Researcher: What surface of the target does the binder cover?

Modeller: The target is a DUF2007 domain-containing protein from Betaproteobacteria. The binder, a nanobody, spans a helix near its N-terminus and a cysteine-containing loop near its C-terminus, both with exposed hydrophobic side chains. Structures and outcomes here come from computation, with nothing measured in a lab.

Researcher: These are the sequences, numbered sequentially rather than by an antibody scheme.

Target: MRRVYVATTPLDAYLLRDQLAHAGIDAKVFNEFARGALGDIPCDAAQPQLWVDDEDEARAESVVRDFATRRATAGSRSCRHCGEENPESFELCWNCGAGL

Starting binder: QVQLVESGGGSVQPGESLRLSCQASGRDSNFLSMAWYRQAPGKQRELVARIRIDGRTAYGDSAWGRFTISRDNTRNTVYLQMTSLNVEDTAVYYCNGIGLDLDYSGNPRLYWGRGTQVTVSS

Predicted starting complex, target first:
Amino acid sequence: MRRVYVATTPLDAYLLRDQLAHAGIDAKVFNEFARGALGDIPCDAAQPQLWVDDEDEARAESVVRDFATRRATAGSRSCRHCGEENPESFELCWNCGAGL
Amino acid sequence: QVQLVESGGGSVQPGESLRLSCQASGRDSNFLSMAWYRQAPGKQRELVARIRIDGRTAYGDSAWGRFTISRDNTRNTVYLQMTSLNVEDTAVYYCNGIGLDLDYSGNPRLYWGRGTQVTVSS
């Protein structure tokens, strides 16, 4: 397996996994939030990571590049009720459902 | 069509336990967040517990130390284990899910179950 993305938020990790799945690529999300708190993982492993099979890497990299470009140009804002970061295009917080 | 169906409600005596389940149907992708809310007669609906797709949880004040939320992403199901129940826990318990709808361009939608009654009485 190959790592194709390190997400800055849990939302981005699972959005990208869904986009990869739509393209026919099975991606694993390593979300070690609870385990990463134990300090046995490198610093960047505390962020969610997406991994694909070696044979899917090239196709996945194309999907990842398009996703990252769109996310880099999108704004974000914090939810007033739970503090979670959301893309500015969202009308509801992905974490708690409050209006944005 | 997406539906959330609660089960496991019922009548119990104080001090007993119940486990609520909520099964999503009509949707293959996981919810980004799932939650249990409750509403007792004459009261506002309140958060009991929430769990994100990554497993991180949050609990409302009413659940302090007694309730545990968990989820099974392979079944798109959320659970609420309730222990040490008392009369004040009597309410309708609602399942809630937040997910991106295929009809939206990346916007989240709220989904609600119809609720399951929990009654705690001697």

Where do the binder's loops sit in this first baseline?

Modeller: CDR1 lies against target L11, W94 and N95. CDR2 reaches target P10, Y14 and F33, along with E84 and W94 to C96. CDR3 covers target L15 and much of the stretch from S89 to C96.

Researcher: If the binder carries D54→P and I98→R, does predicted binding suffer?

Modeller: Yes, severely: no reliable complex emerges. Binder D54 originally rests against target P10, and I98 against target W94 and C96. Proline may strain CDR2, or arginine may force a charge into a hydrophobic patch, but their effects can't be separated.

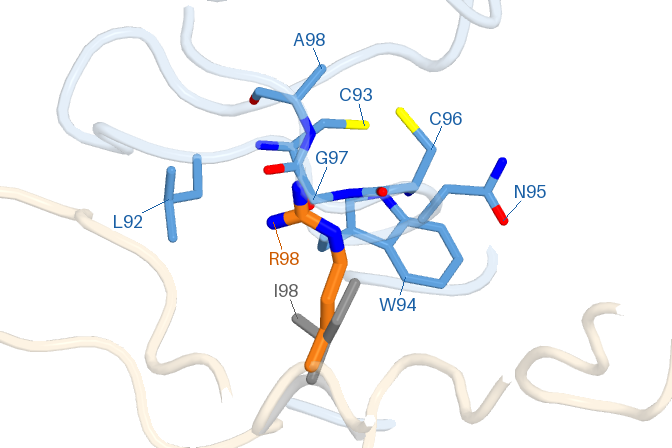
I98→R overlaid on the earlier pose near target W94 and C96, with the old side chain gray, the new one orange and target residues blue. Here and below, any dashes link polar atoms that lie close in one sampled model; the text goes by what most predictions agree on, which may be fewer bonds.

Researcher: Are R52→K and R109→F together harmful or helpful to the complex?

Modeller: Harmful, by prediction, and the binder docks differently. Its R52 forms a salt bridge with target E84 and lies along W94 and N95, whereas lysine only brushes N95, so charge alone may not suffice. Binder R109 grazes target L92, and phenylalanine finds no lasting partner.

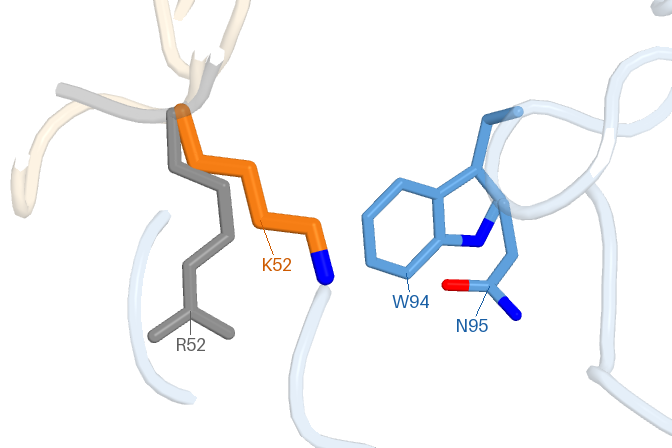
R52→K near target W94 and N95, with the old binder overlaid on the new pose.

Researcher: How would you describe the impact of S33→G with D54→E?

Modeller: Negative, the prediction says. Binder S33 hydrogen-bonds to the backbone of target N95, and glycine gives that up. Glutamate at 54 leaves target P10 and just skims Y14. As the binder moves, it gains contacts on the target helix but loses some on the C-terminal loop.

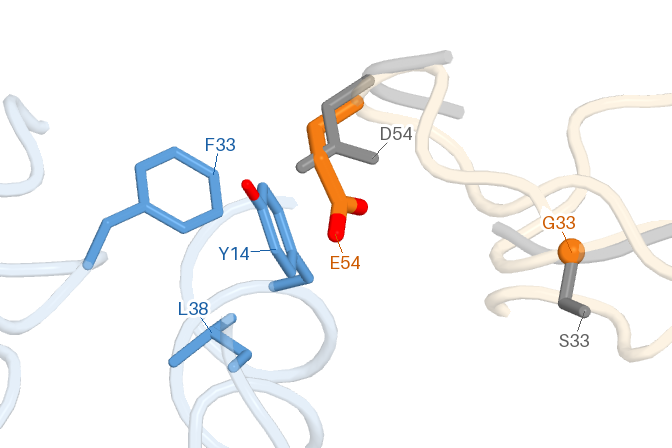
D54→E and S33→G with target Y14, F33 and L38, the old binder overlaid on the new pose.

Researcher: With R52→G and N107→P, would binding suffer?

Modeller: Yes, it is predicted to suffer badly. Binder position 52 loses target E84 and W94, although binder R56 takes over the salt bridge. Proline at 107 cannot donate hydrogen bonds, and those from N107 to the backbone of target S89 and E91 disappear. Either loss could matter.

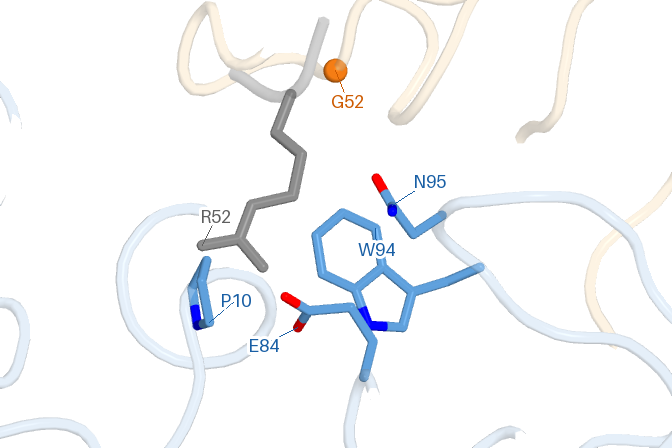
R52→G with target P10, E84, W94 and N95.

Researcher: Is D54→E with N107→Q harmful or helpful?

Modeller: Helpful, as modelled, so this mutant becomes the baseline. Binder Q107 keeps the backbone hydrogen bonds to target S89 and E91 and now also leans on F90 and E91, plausibly through its extra length. Binder E54 trades target P10 for F33 as the nanobody resettles. The credit belongs to the pair.

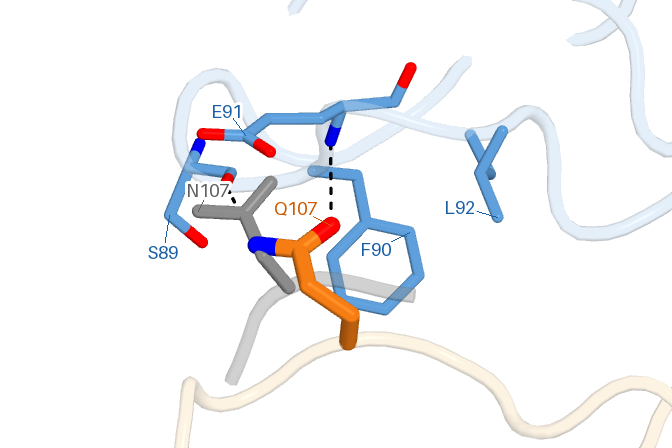
N107→Q beside target S89 to L92.

Researcher: What impact does I98→V have?

Modeller: Negligible, by prediction, so the baseline stays. The binder's isoleucine touches target W94, N95 and C96, while valine retains only W94. A smaller branched hydrophobic side chain seems sufficient there.

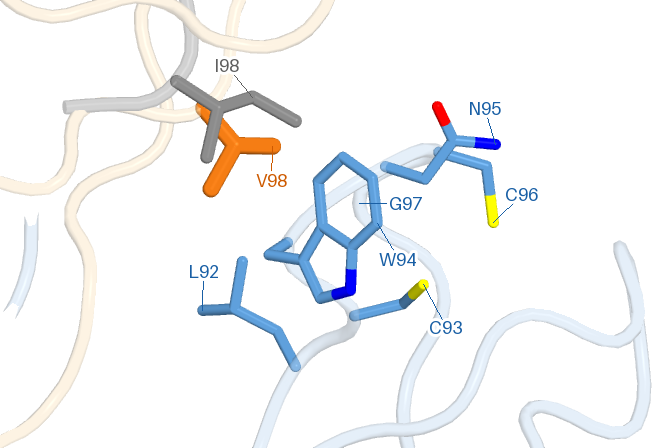
I98→V beside target L92 to G97.

Researcher: Would binding suffer from L102→Y?

Modeller: Yes, it is expected to weaken. Binder L102 sits against target L15 and F90. Tyrosine instead reaches target D18 and H22, hydrogen-bonding to D18, while binder L32 and L100 lose helix contacts. The new polar bond apparently doesn't repay the lost hydrophobic contact.

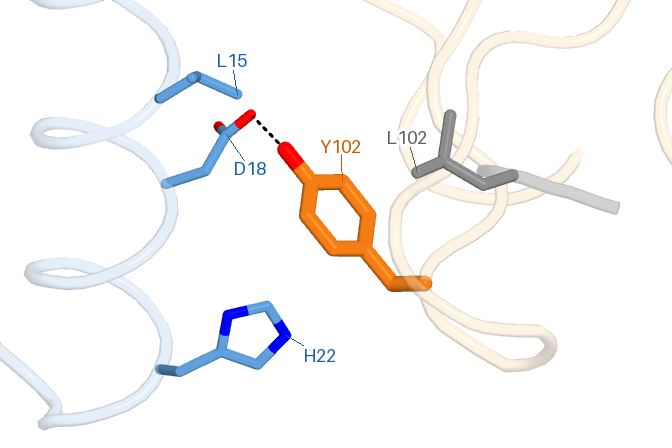
L102→Y near target L15, D18 and H22, with the old binder overlaid on the new pose.

Researcher: Do D28→Y, N30→V and Q107→H together harm or help?

Modeller: Neither; the prediction is roughly neutral, and the baseline holds. Tyrosine drops binder D28's salt bridge with target K28, but also its closeness to the like-charged D26. Valine at 30 firms up a faint contact with target Y14. Histidine at 107 touches target S89 without glutamine's backbone hydrogen bonds. Gains and losses may cancel.

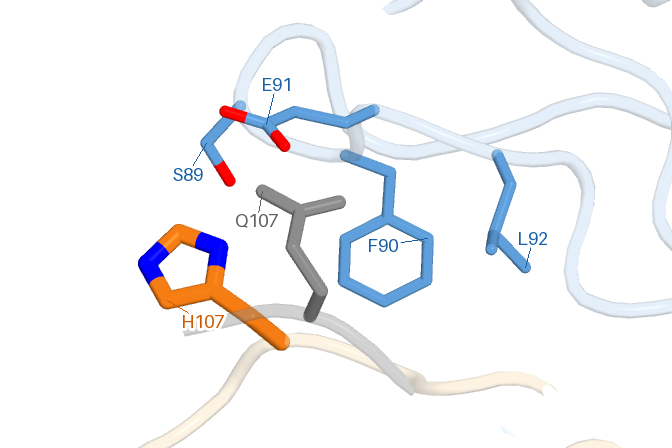
Q107→H beside target S89 to L92.

Researcher: How would you describe the impact of G106→V?

Modeller: Positive in the model, and it is carried forward. The binder's glycine hardly reaches target F90, whereas valine supplies a hydrophobic side chain against the ring. The binder also adjusts, bringing its I53 and E54 onto target P10 and taking its L102 off L15 and F90, so some benefit may be indirect.

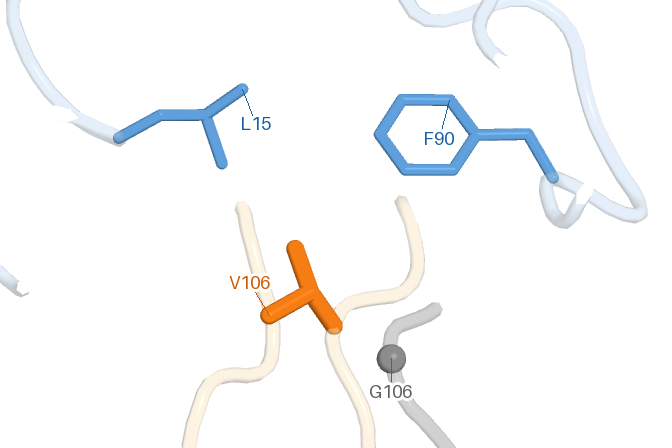
G106→V with target L15 and F90.

Researcher: If R56→G is made, does binding suffer?

Modeller: Yes, the predicted loss is large. Yet binder R56 only grazes target D44 and A45. Glycine touches nothing consistently, and binder E54 loses target A46. Those contacts don't explain so big a drop; perhaps glycine loosens CDR2.

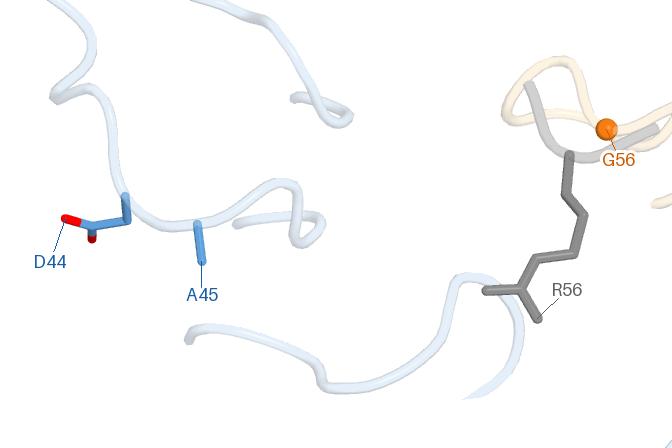
R56→G near target D44 and A45.

Researcher: Is S33→Q with P108→T harmful or helpful?

Modeller: Harmful, as computed. Binder Q33 still hydrogen-bonds to the backbone of target N95. Threonine at 108 keeps target F90 and L92 and adds a bond to the L92 backbone, but loses proline's contact with W94. Binder N30 and L32 also slip off target Y14. The lost aromatic contacts may outweigh the added hydrogen bonds.

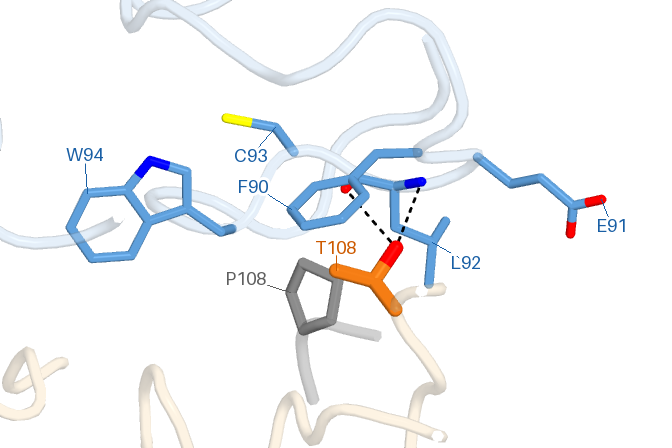
P108→T beside target F90 to W94.

Researcher: What is the combined impact of E54→Y, R56→H and L100→M?

Modeller: Negative, the model suggests. Binder E54 lies among target P10, A45, A46 and P48, with a backbone hydrogen bond to A46. Tyrosine abandons A45 and A46 for A13, V29 and N31, possibly crowding binder I53, which loses target P10 and N31. Histidine at 56 hydrogen-bonds to target D44, and methionine at 100 swaps target L11 for Y14 and F90. No single culprit is established.

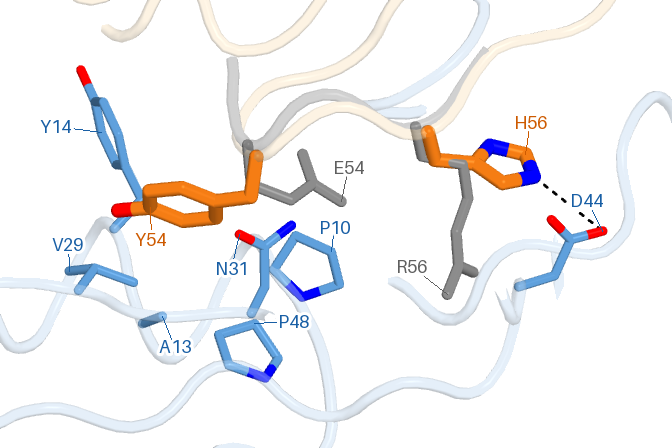
E54→Y and R56→H near target P10, N31, D44 and P48, with the old binder overlaid on the new pose.

Researcher: Would binding suffer with N30→D?

Modeller: No, it is predicted to hold steady, and the baseline is unchanged. The binder's aspartate keeps asparagine's contact with target Y14 and adds a salt bridge to R17. An exposed ion pair often gains little over contact with water, which may apply here.

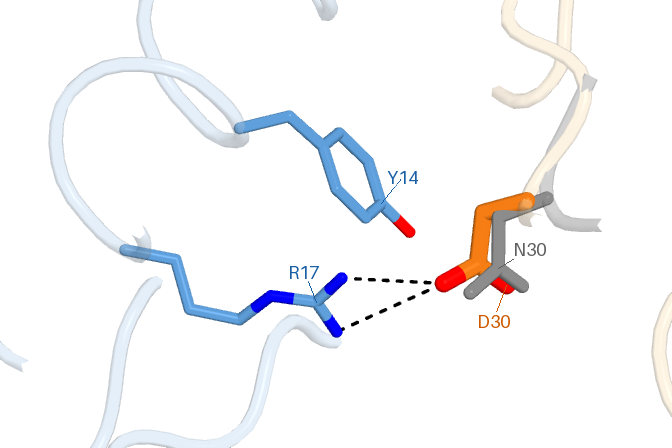
N30→D beside target Y14 and R17.

Researcher: Are I98→V and P108→A harmful or helpful together?

Modeller: Neither, in the prediction, so they aren't kept. Binder V98 holds target W94 but lets go of C96. Alanine at 108 reaches target F90, L92 and W94 just as proline does, suggesting that a small nonpolar residue can serve without the ring.

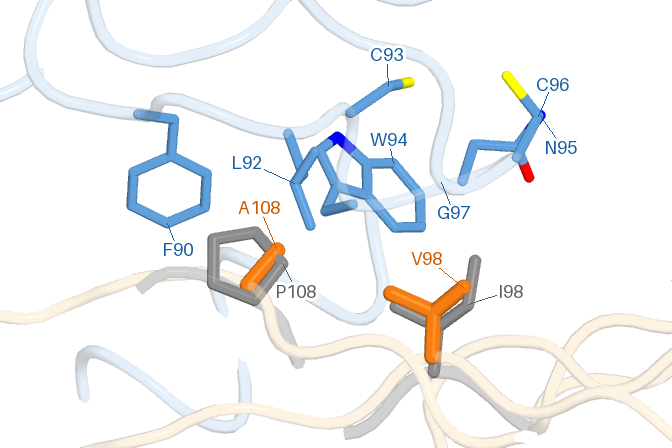
P108→A and I98→V near target F90, L92 and W94.

Researcher: How would you describe N30→D, I98→V and L110→V combined?

Modeller: Positive for predicted binding, making this the baseline. Binder position 30 loses its hold on target Y14. V98 keeps target W94 and exchanges C96 for G97, V110 moves from target L92 to G97, and binder P108 gains target C93. Smaller side chains may let CDR3 settle closer. N30→D and I98→V are each neutral alone, which points to L110→V or the combination without proving either.

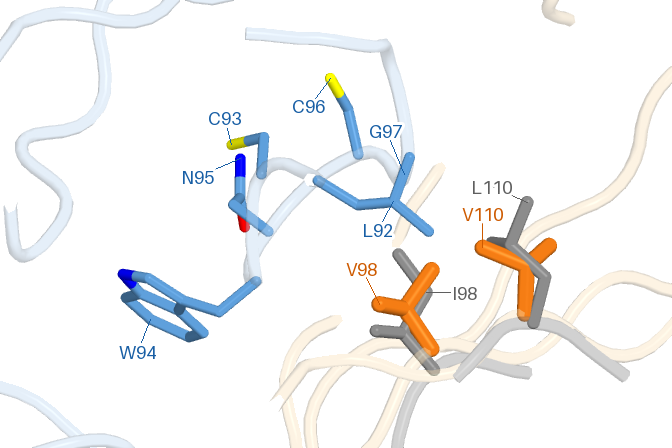
I98→V and L110→V beside target L92 to G97.

Researcher: If D28→Y, V98→L and Q107→Y are made, does binding suffer?

Modeller: Yes, heavily in the model. In this baseline, binder D28 hydrogen-bonds to target Y14 and pairs with R17; tyrosine does neither. Leucine at 98 keeps target W94 but loses G97. Tyrosine at 107 forfeits the backbone bonds to target S89 and E91, and binder S33 loses its bond to target N95. Losing polar anchors in both regions could explain the drop.

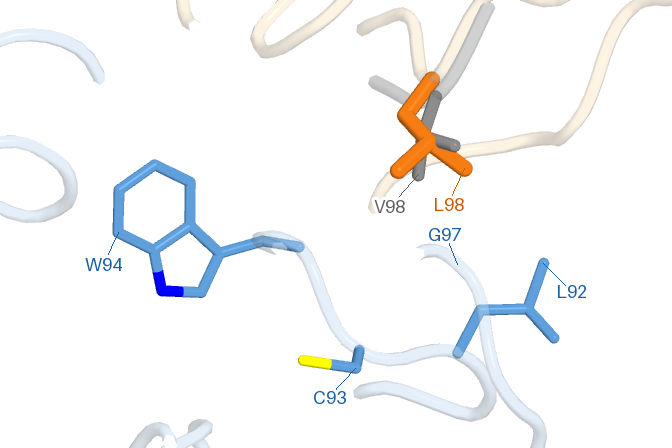
V98→L near target W94 and G97, with the old binder overlaid on the new pose.

Researcher: Is R50→N with L100→H harmful or helpful?

Modeller: Very harmful, by prediction. Binder R50 hydrogen-bonds to the backbone of target N95 and lies against C96, while the shorter asparagine scarcely reaches N95. Binder L100 nestles among target L11, Y14, L15 and F90, and the more polar histidine keeps only F90. Both are plausible causes.

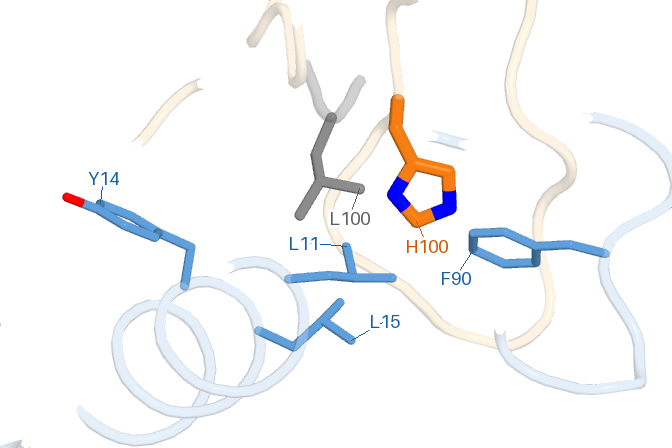
L100→H among target L11, Y14, L15 and F90.

Researcher: What impact do S33→I, Q107→N and P108→A have together?

Modeller: A strongly negative one, as modelled. Isoleucine at binder position 33 still touches target N95 but lacks serine's hydrogen bond. Asparagine at 107 keeps the bond to target E91 and loses that to S89. Alanine at 108 loses target C93. Since P108→A is tolerated in an earlier mutant, the missing hydrogen bonds are the likelier suspects.

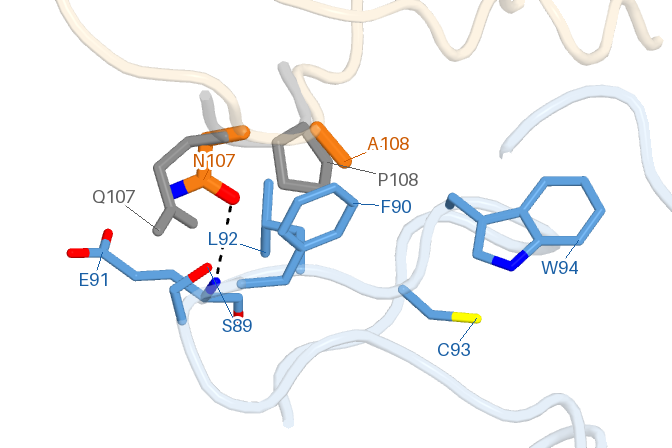
P108→A and Q107→N beside target S89 to W94.

Researcher: Which design comes out best overall?

Modeller: The one carrying N30→D, D54→E, I98→V, G106→V, N107→Q and L110→V. Its interface is confidently modelled, and its predicted binding is far better than the starting binder's.

Final binder: QVQLVESGGGSVQPGESLRLSCQASGRDSDFLSMAWYRQAPGKQRELVARIRIEGRTAYGDSAWGRFTISRDNTRNTVYLQMTSLNVEDTAVYYCNGVGLDLDYSVQPRVYWGRGTQVTVSS

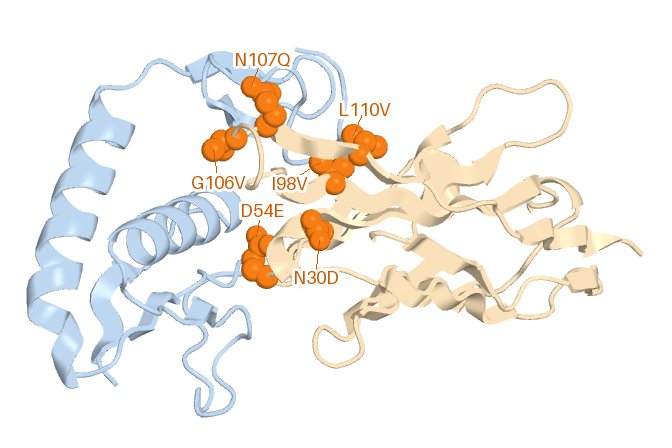
The final complex, with the target pale blue, the binder pale orange and side chains that differ from the start as orange spheres.

Researcher: What does this target want from a binder?

Modeller: The predictions favor nonpolar cover for target F90, L92 and W94 and for the helix face bearing P10, L11, Y14 and L15. In the binder, that means valine at 106, proline or alanine at 108, valine or isoleucine at 98, leucine at 100 linking helix and loop, and L32 and I53 against target Y14. Valine at 110 belongs to the best combination.

They also favor polar side chains that reach the target's exposed backbone: binder S33 and R50 for N95, and Q107 for S89 and E91. Binder R52 pairs with target E84, D28 with target R17, and E54 fits beside target P10, A46 and P48.

The clearest things to avoid are glycine at binder position 56 and tyrosine at 102. Mutants that replace S33, R50 or R52, or put arginine at 98 or histidine at 100, also fare worse, though always alongside other substitutions. An extra hydrogen bond or salt bridge does not by itself ensure better predicted binding.